Engineer: The target is methylglyoxal synthase from Bacillota: MNIGLTAHNSKKTLLESFCIAYKGIFKKHTLIATNATANHIAKATGMKVTSLLPGQMGGSKQMQNMIANNDIDLVIFFHSADLEQDAESMNLAEISRLCDMYNIPLATNIATAESLVLCLDRGDMEWRDYK

The starting nanobody, numbered sequentially along its chain, is: QVQLVETGGGLVQPGGSLKLSCAASGSSFIIDVMGWYRQAPGKQRELVATMSSNGQTYSEDSVKGRFTISRDNAKNTVYLQMNSLKPEDTAVYYCNAYLDGDDTKTYWGQGTQVTVSS

Analyst: All structures and binding outcomes here are computed predictions, not laboratory measurements.

Engineer: What does the binder mutant Val33→Lys/Tyr58→Gln/Asp100→His/Thr104→Arg do to target engagement?

Analyst: Predicted engagement is far weaker. Originally, Val33 rests against target Pro54 and Met57, Tyr58 against target Gly58 and Lys61, and Asp100 hydrogen-bonds to target Asn39, while Thr104 is peripheral. The mutant has no reliable pose. Lysine may suit that nonpolar patch poorly, but no edit is isolated.

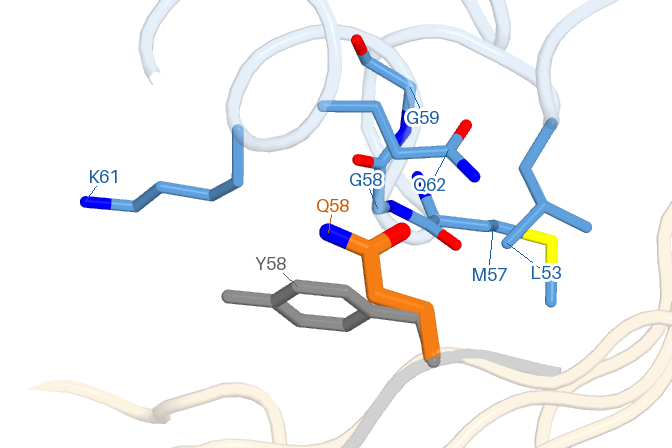
Tyr58→Gln, overlaid on the earlier pose, with the old side chain gray, the new orange, and target residues including Gly58 and Lys61 blue. Throughout, dashed lines are the polar contacts of just the one model drawn; the text goes by what most predictions agree on, which may be fewer bonds.

Engineer: Claim: Ser52→Glu/Thr57→Pro/Asn96→Ile/Asp103→Thr beats the incumbent, still the starting design. Agree?

Analyst: Disagree; it is predicted to bind worse. Ser52 and Thr57 graze target Leu53, Asn96 meets target Met57, and Asp103 has no lasting partner. Proline could distort CDR2, though without a dependable pose the cause stays open.

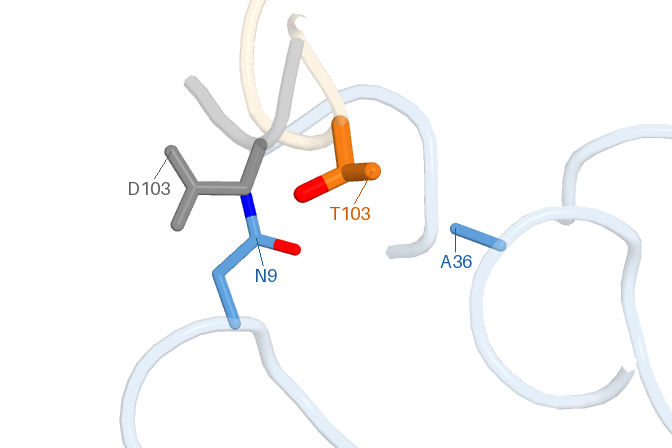
Asp103→Thr, overlaid on the earlier pose, with target Asn9 and Ala36.

Engineer: Is Gln56→Ile/Asp103→Gln/Thr104→Tyr/Thr106→Trp an improvement?

Analyst: No, a predicted regression, with uncertain placement. Binder Gln56 hydrogen-bonds to target Gln62 and the backbone of target Ser51 and Leu53. Isoleucine's side chain cannot do that, which may matter, although the three scarcely engaged CDR3 positions change too.

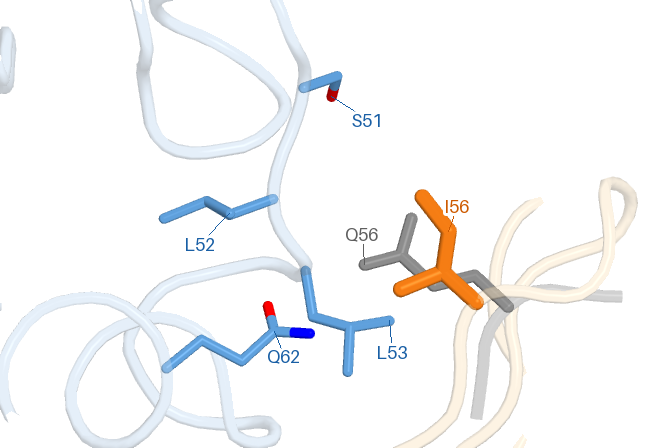
Gln56→Ile with target Ser51, Leu52, Leu53 and Gln62.

Engineer: Up, down or flat: how does Val33→Ala/Asp100→Tyr affect binding?

Analyst: Up, in the prediction, and both edits are kept. The smaller alanine still touches target Pro54 and Met57. Tyr100 trades a hydrogen bond for packing against target Asn39. Binder Asp32 now reaches target Asn35 and hydrogen-bonds to Asn39, and binder Asp103 meets target Ala36. The loops may settle closer, but neither edit earns sole credit.

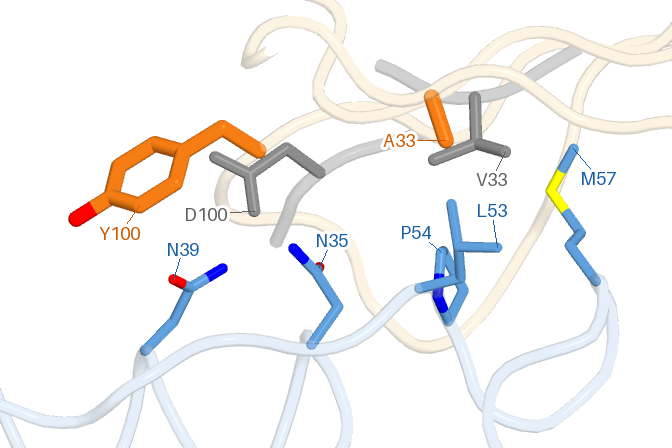
Val33→Ala/Asp100→Tyr with target Asn35, Asn39, Pro54 and Met57.

Engineer: How does Ala33→Met/Thr50→Ile/Gln56→Tyr/Tyr100→Ser compare with this incumbent?

Analyst: It is expected to bind far more weakly, and no clear pose emerges. All four positions touch the target in the incumbent. Thr50 lies against target Leu53 and Met57 and hydrogen-bonds to the latter's backbone. Added bulk around Met57 and lost CDR2 hydrogen bonds are plausible costs.

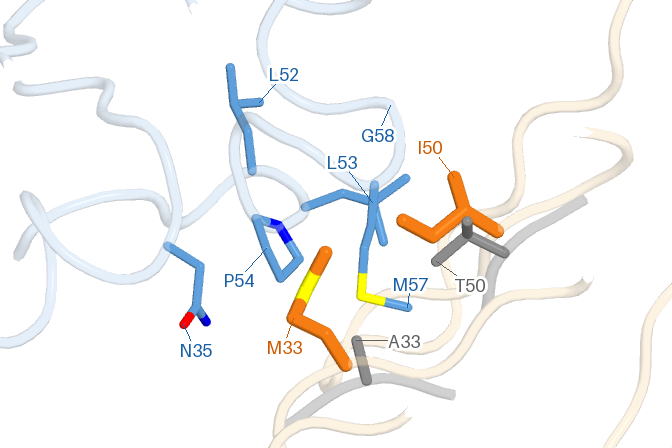
Ala33→Met/Thr50→Ile, overlaid on the earlier pose, with target Leu53, Pro54 and Met57.

Engineer: Predict the consequence of Phe29→Arg.

Analyst: Stronger engagement is expected, so it carries forward. Neither side chain at this CDR1 position holds a target contact, so the effect appears indirect. Binder Tyr98 gains packing and a hydrogen bond with target Asn35, and Tyr100 reaches target Ala36, while the recent contacts of binder Asp32 and Asp103 disappear.

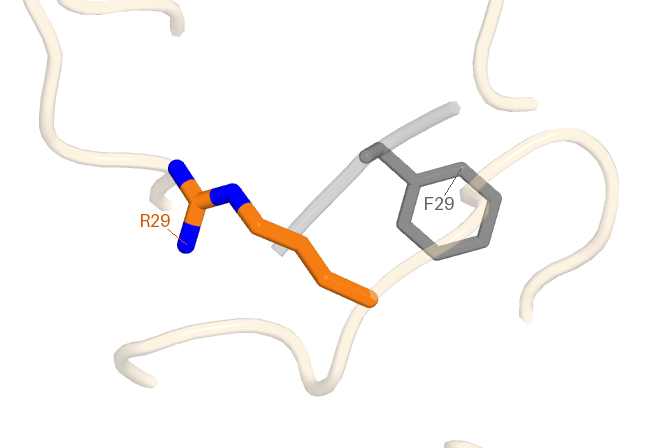
Phe29→Arg, with the old binder overlaid on the new pose and no target residue near enough to draw.

Engineer: Claim: Tyr58→Phe/Tyr98→Leu is a better binder. Agree?

Analyst: Disagree; modelled binding is worse. Phe58 preserves the contacts with target Gly58 and Lys61. Leu98 keeps target Pro54 but loses Asn35 and Met57, and binder Tyr100 leaves target Ala36 and Asn39. New hydrogen bonds from binder Asp103 to target His40 and the Thr104 backbone to target Gln56 apparently fail to compensate. This suggests position 98 without isolating it.

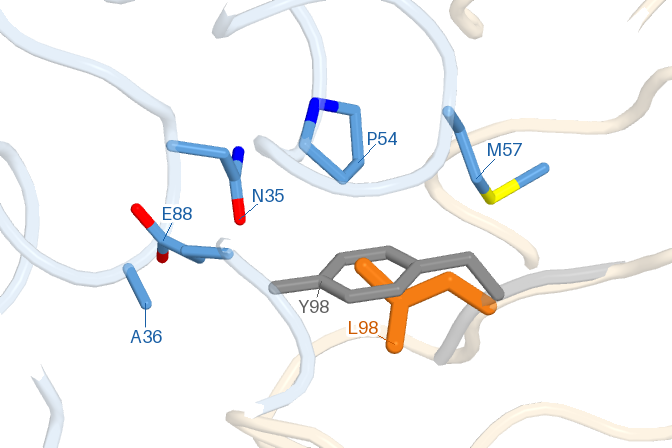
Tyr98→Leu with target Asn35, Pro54 and Met57.

Engineer: Does Thr50→Leu/Asn96→Val improve binding?

Analyst: No, a large predicted regression, with no trustworthy pose. Two small polar residues touching target Met57 become hydrophobic. That sounds suitable for methionine, but leucine's side chain cannot hydrogen-bond to its backbone, and either new shape may fit poorly.

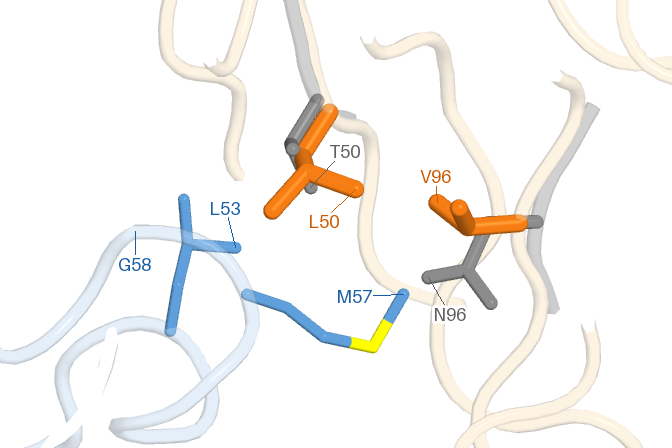
Thr50→Leu/Asn96→Val with target Leu53, Met57 and Gly58.

Engineer: Up, down or flat for Gly35→Ile/Ser52→Ile?

Analyst: Sharply down, as computed. Gly35 just brushes target Met57, and Ser52 target Leu53. Light contact need not mean spare room, and branched side chains may crowd the interface, though the mutant's placement is unresolved.

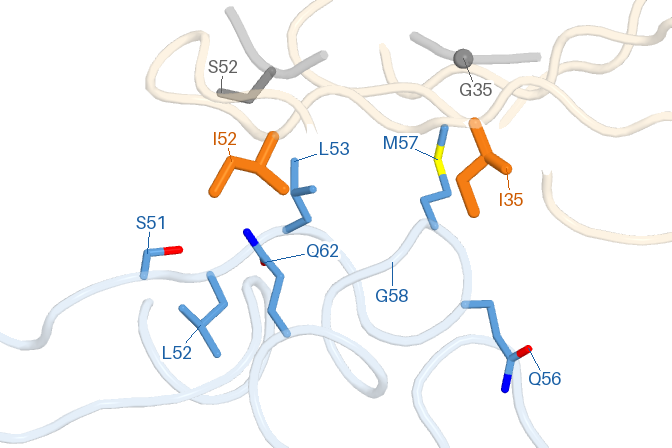
Gly35→Ile/Ser52→Ile, overlaid on the earlier pose, with target Leu53 and Met57.

Engineer: How does Thr104→Ile bind compared with the incumbent?

Analyst: About equally in the prediction, so threonine stays. It has no steady partner, and isoleucine only skims target Ala36, probably burying too little surface to matter.

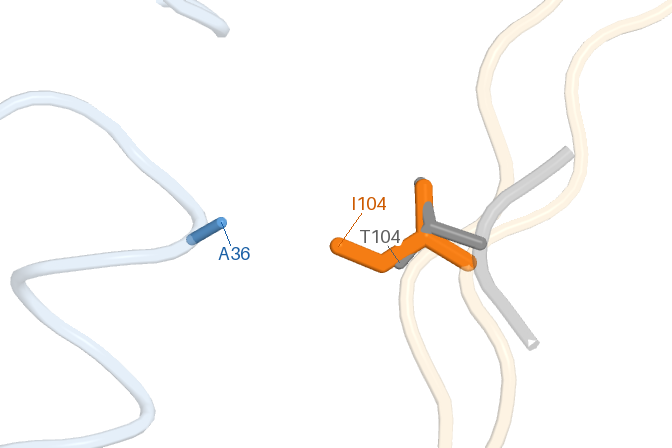
Thr104→Ile with target Ala36.

Engineer: What does Gly35→Leu/Tyr98→Arg do to engagement?

Analyst: Much weaker engagement is predicted, without a settled pose. Leucine adds bulk near target Met57, while arginine replaces the ring lying against target Asn35, Pro54 and Met57 with a flexible, charged chain. Either could be responsible.

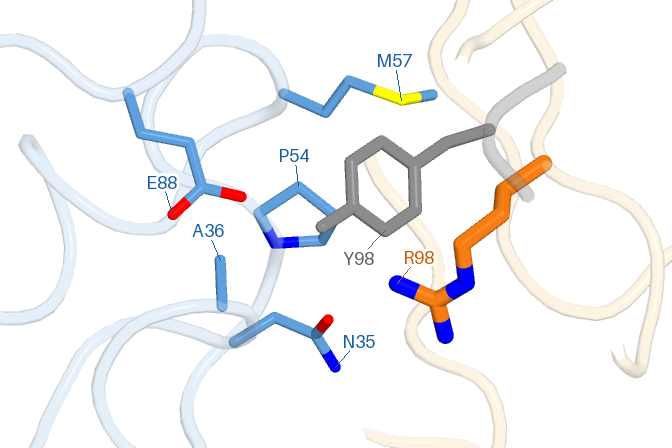
Tyr98→Arg, overlaid on the earlier pose, with target Asn35, Pro54 and Met57.

Engineer: Claim: Ala33→His/Tyr58→Glu binds better. Agree?

Analyst: Disagree; it is computed to bind far worse and cannot be placed reliably. Histidine may be too large for alanine's spot beside target Pro54 and Met57. Glutamate could in principle pair with target Lys61, but gives up the ring covering that residue and target Gly58.

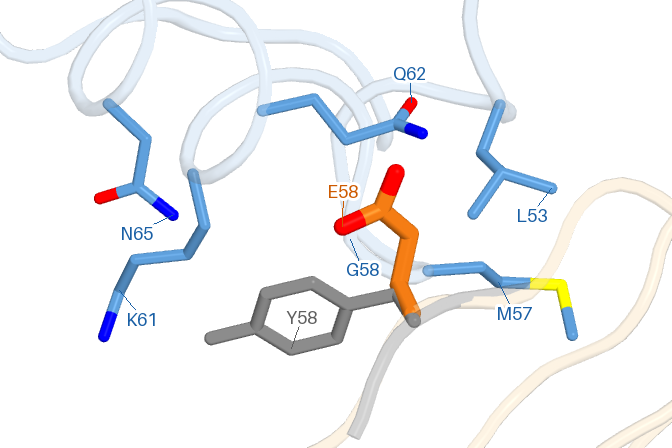
Tyr58→Glu, overlaid on the earlier pose, with target Gly58 and Lys61.

Engineer: Is Ile31→Met/Gly101→Asp/Asp102→Glu/Asp103→Glu an improvement?

Analyst: Yes, a predicted improvement, and all four edits stay. None of the old residues has a steady target contact. Glu102 now forms a salt bridge with target Lys43, plausibly because it reaches one carbon farther than aspartate. The other three remain unengaged, but may contribute indirectly.

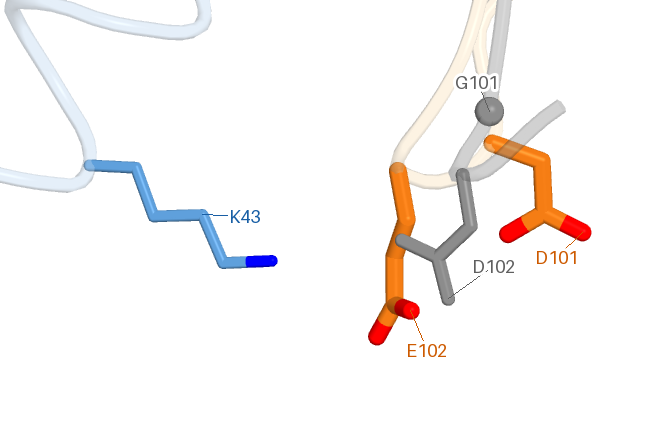
Gly101→Asp/Asp102→Glu with target Lys43.

Engineer: Up, down or flat for Ser52→Leu/Tyr98→Phe?

Analyst: Far down, by prediction, with no convincing pose. Phenylalanine keeps the ring but lacks the hydroxyl that probably bonds to target Asn35. Leucine also enlarges position 52 beside target Leu53, so the hydroxyl's own value remains uncertain.

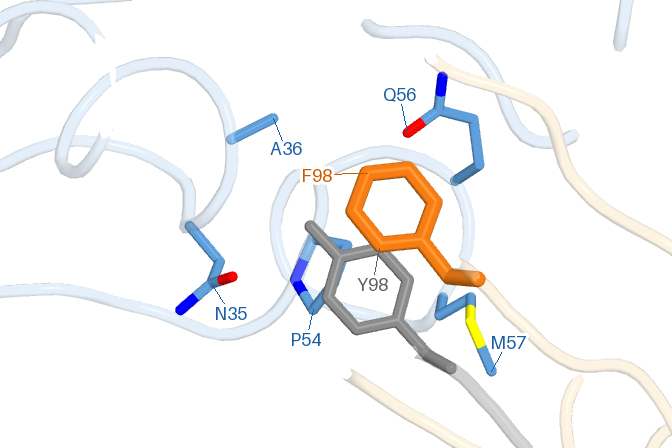
Tyr98→Phe with target Asn35, Pro54 and Met57.

Engineer: How does Thr50→Tyr/Tyr100→His compare with the incumbent?

Analyst: Modelled binding is far weaker. Tyr50 touches target Pro54 and Met57 but loses the backbone hydrogen bond. His100 keeps target Ala36 and Asn39, but drops the packing and hydrogen bond that the incumbent's Tyr100 makes with target His40. Binder Ala33 also leaves target Met57, and binder Tyr37 and Gln56 lose their bonds to the target backbone at Gln56 and Ser51, respectively.

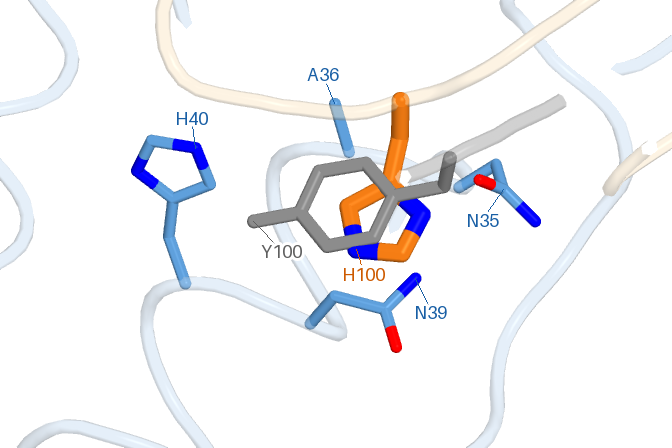
Tyr100→His with target Ala36, Asn39 and His40.

Engineer: Predict the consequence of Met34→Leu/Thr50→His/Asn96→Phe/Tyr100→Asn.

Analyst: Expected engagement is much weaker, and the pose is undetermined. Thr50 and Asn96 both sit against target Met57, which Met34 only grazes, so two new rings may overcrowd it. Asparagine also removes the aromatic surface facing target Ala36, Asn39 and His40.

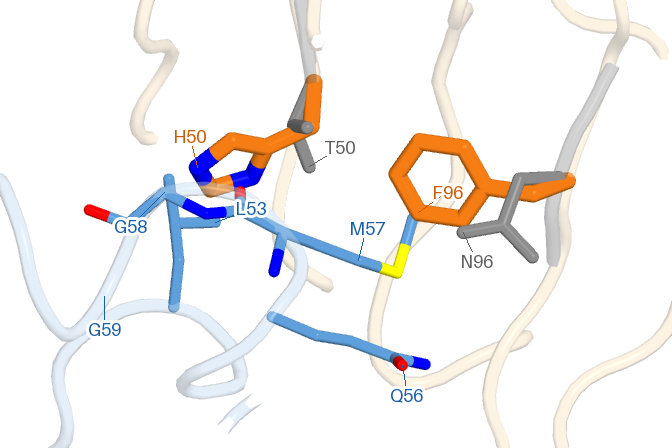
Thr50→His/Asn96→Phe, overlaid on the earlier pose, with target Leu53 and Met57.

Engineer: Does Thr50→Tyr alone improve binding?

Analyst: No, a large predicted regression. Tyrosine still contacts target Leu53 and Met57, but the bond to Met57's backbone goes, as do the same contacts of binder Ala33, Tyr37 and Gln56. This edit suffices without Tyr100→His, probably because the ring props the surfaces apart.

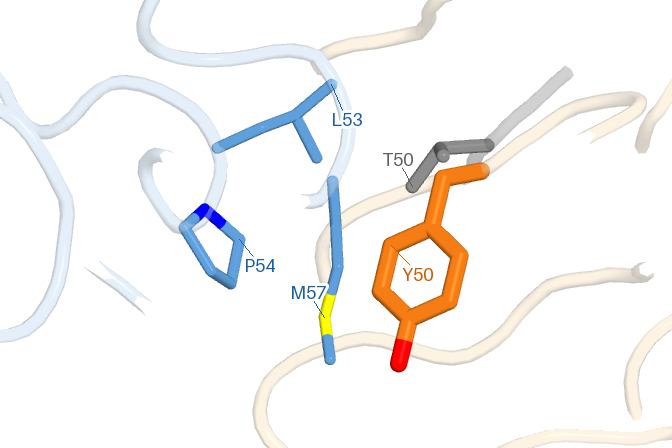
Thr50→Tyr with target Leu53, Pro54 and Met57.

Engineer: Up, down or flat for Thr50→Glu/Thr57→Val?

Analyst: Steeply down in the prediction, with no dependable pose. Glutamate would put a charge against nonpolar target Leu53 and Met57, and cannot donate a hydrogen bond as threonine does. Thr57 only brushes target Leu53 and Gln62, but its share is unknown.

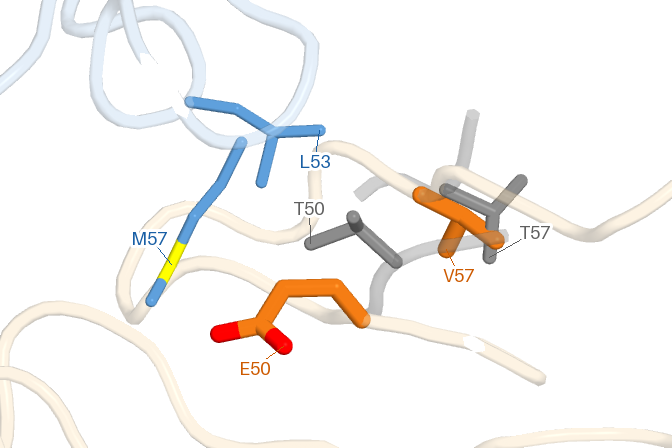
Thr50→Glu/Thr57→Val with target Leu53 and Met57.

Engineer: Which design is best overall?

Analyst: The one carrying Phe29→Arg/Ile31→Met/Val33→Ala/Asp100→Tyr/Gly101→Asp/Asp102→Glu/Asp103→Glu. It is predicted to bind far better than the start, with moderate confidence in its interface: QVQLVETGGGLVQPGGSLKLSCAASGSSRIMDAMGWYRQAPGKQRELVATMSSNGQTYSEDSVKGRFTISRDNAKNTVYLQMNSLKPEDTAVYYCNAYLYDEETKTYWGQGTQVTVSS

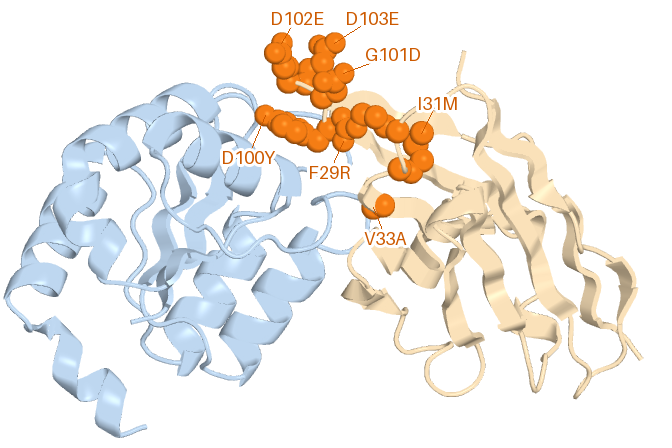
The final complex, with the target pale blue, the binder pale orange and side chains that differ from the start as orange spheres.

Engineer: What does this target want from a binder?

Analyst: The predictions favor a close fit around target Met57, formed by small binder residues Ala33, Thr50 and Asn96 together with Leu47 and Tyr98. Hydrogen bonds from binder Tyr37, Thr50 and Gln56 hold the backbone of that target loop.

They also favor aromatic rings around this centre: binder Tyr58 against target Gly58 and Lys61, Tyr98 bonding to target Asn35, and Tyr100 along target Ala36, Asn39 and His40. Glutamate at 102 reaches target Lys43, and arginine at 29 seems to help indirectly.

The clearest thing to avoid is tyrosine at binder position 50, where every mutant with a larger residue fares far worse. Bulk at 33, 35, 52 or 96 and loss of Gln56 or Tyr98 also look unfavorable, though those predictions rest on combined edits.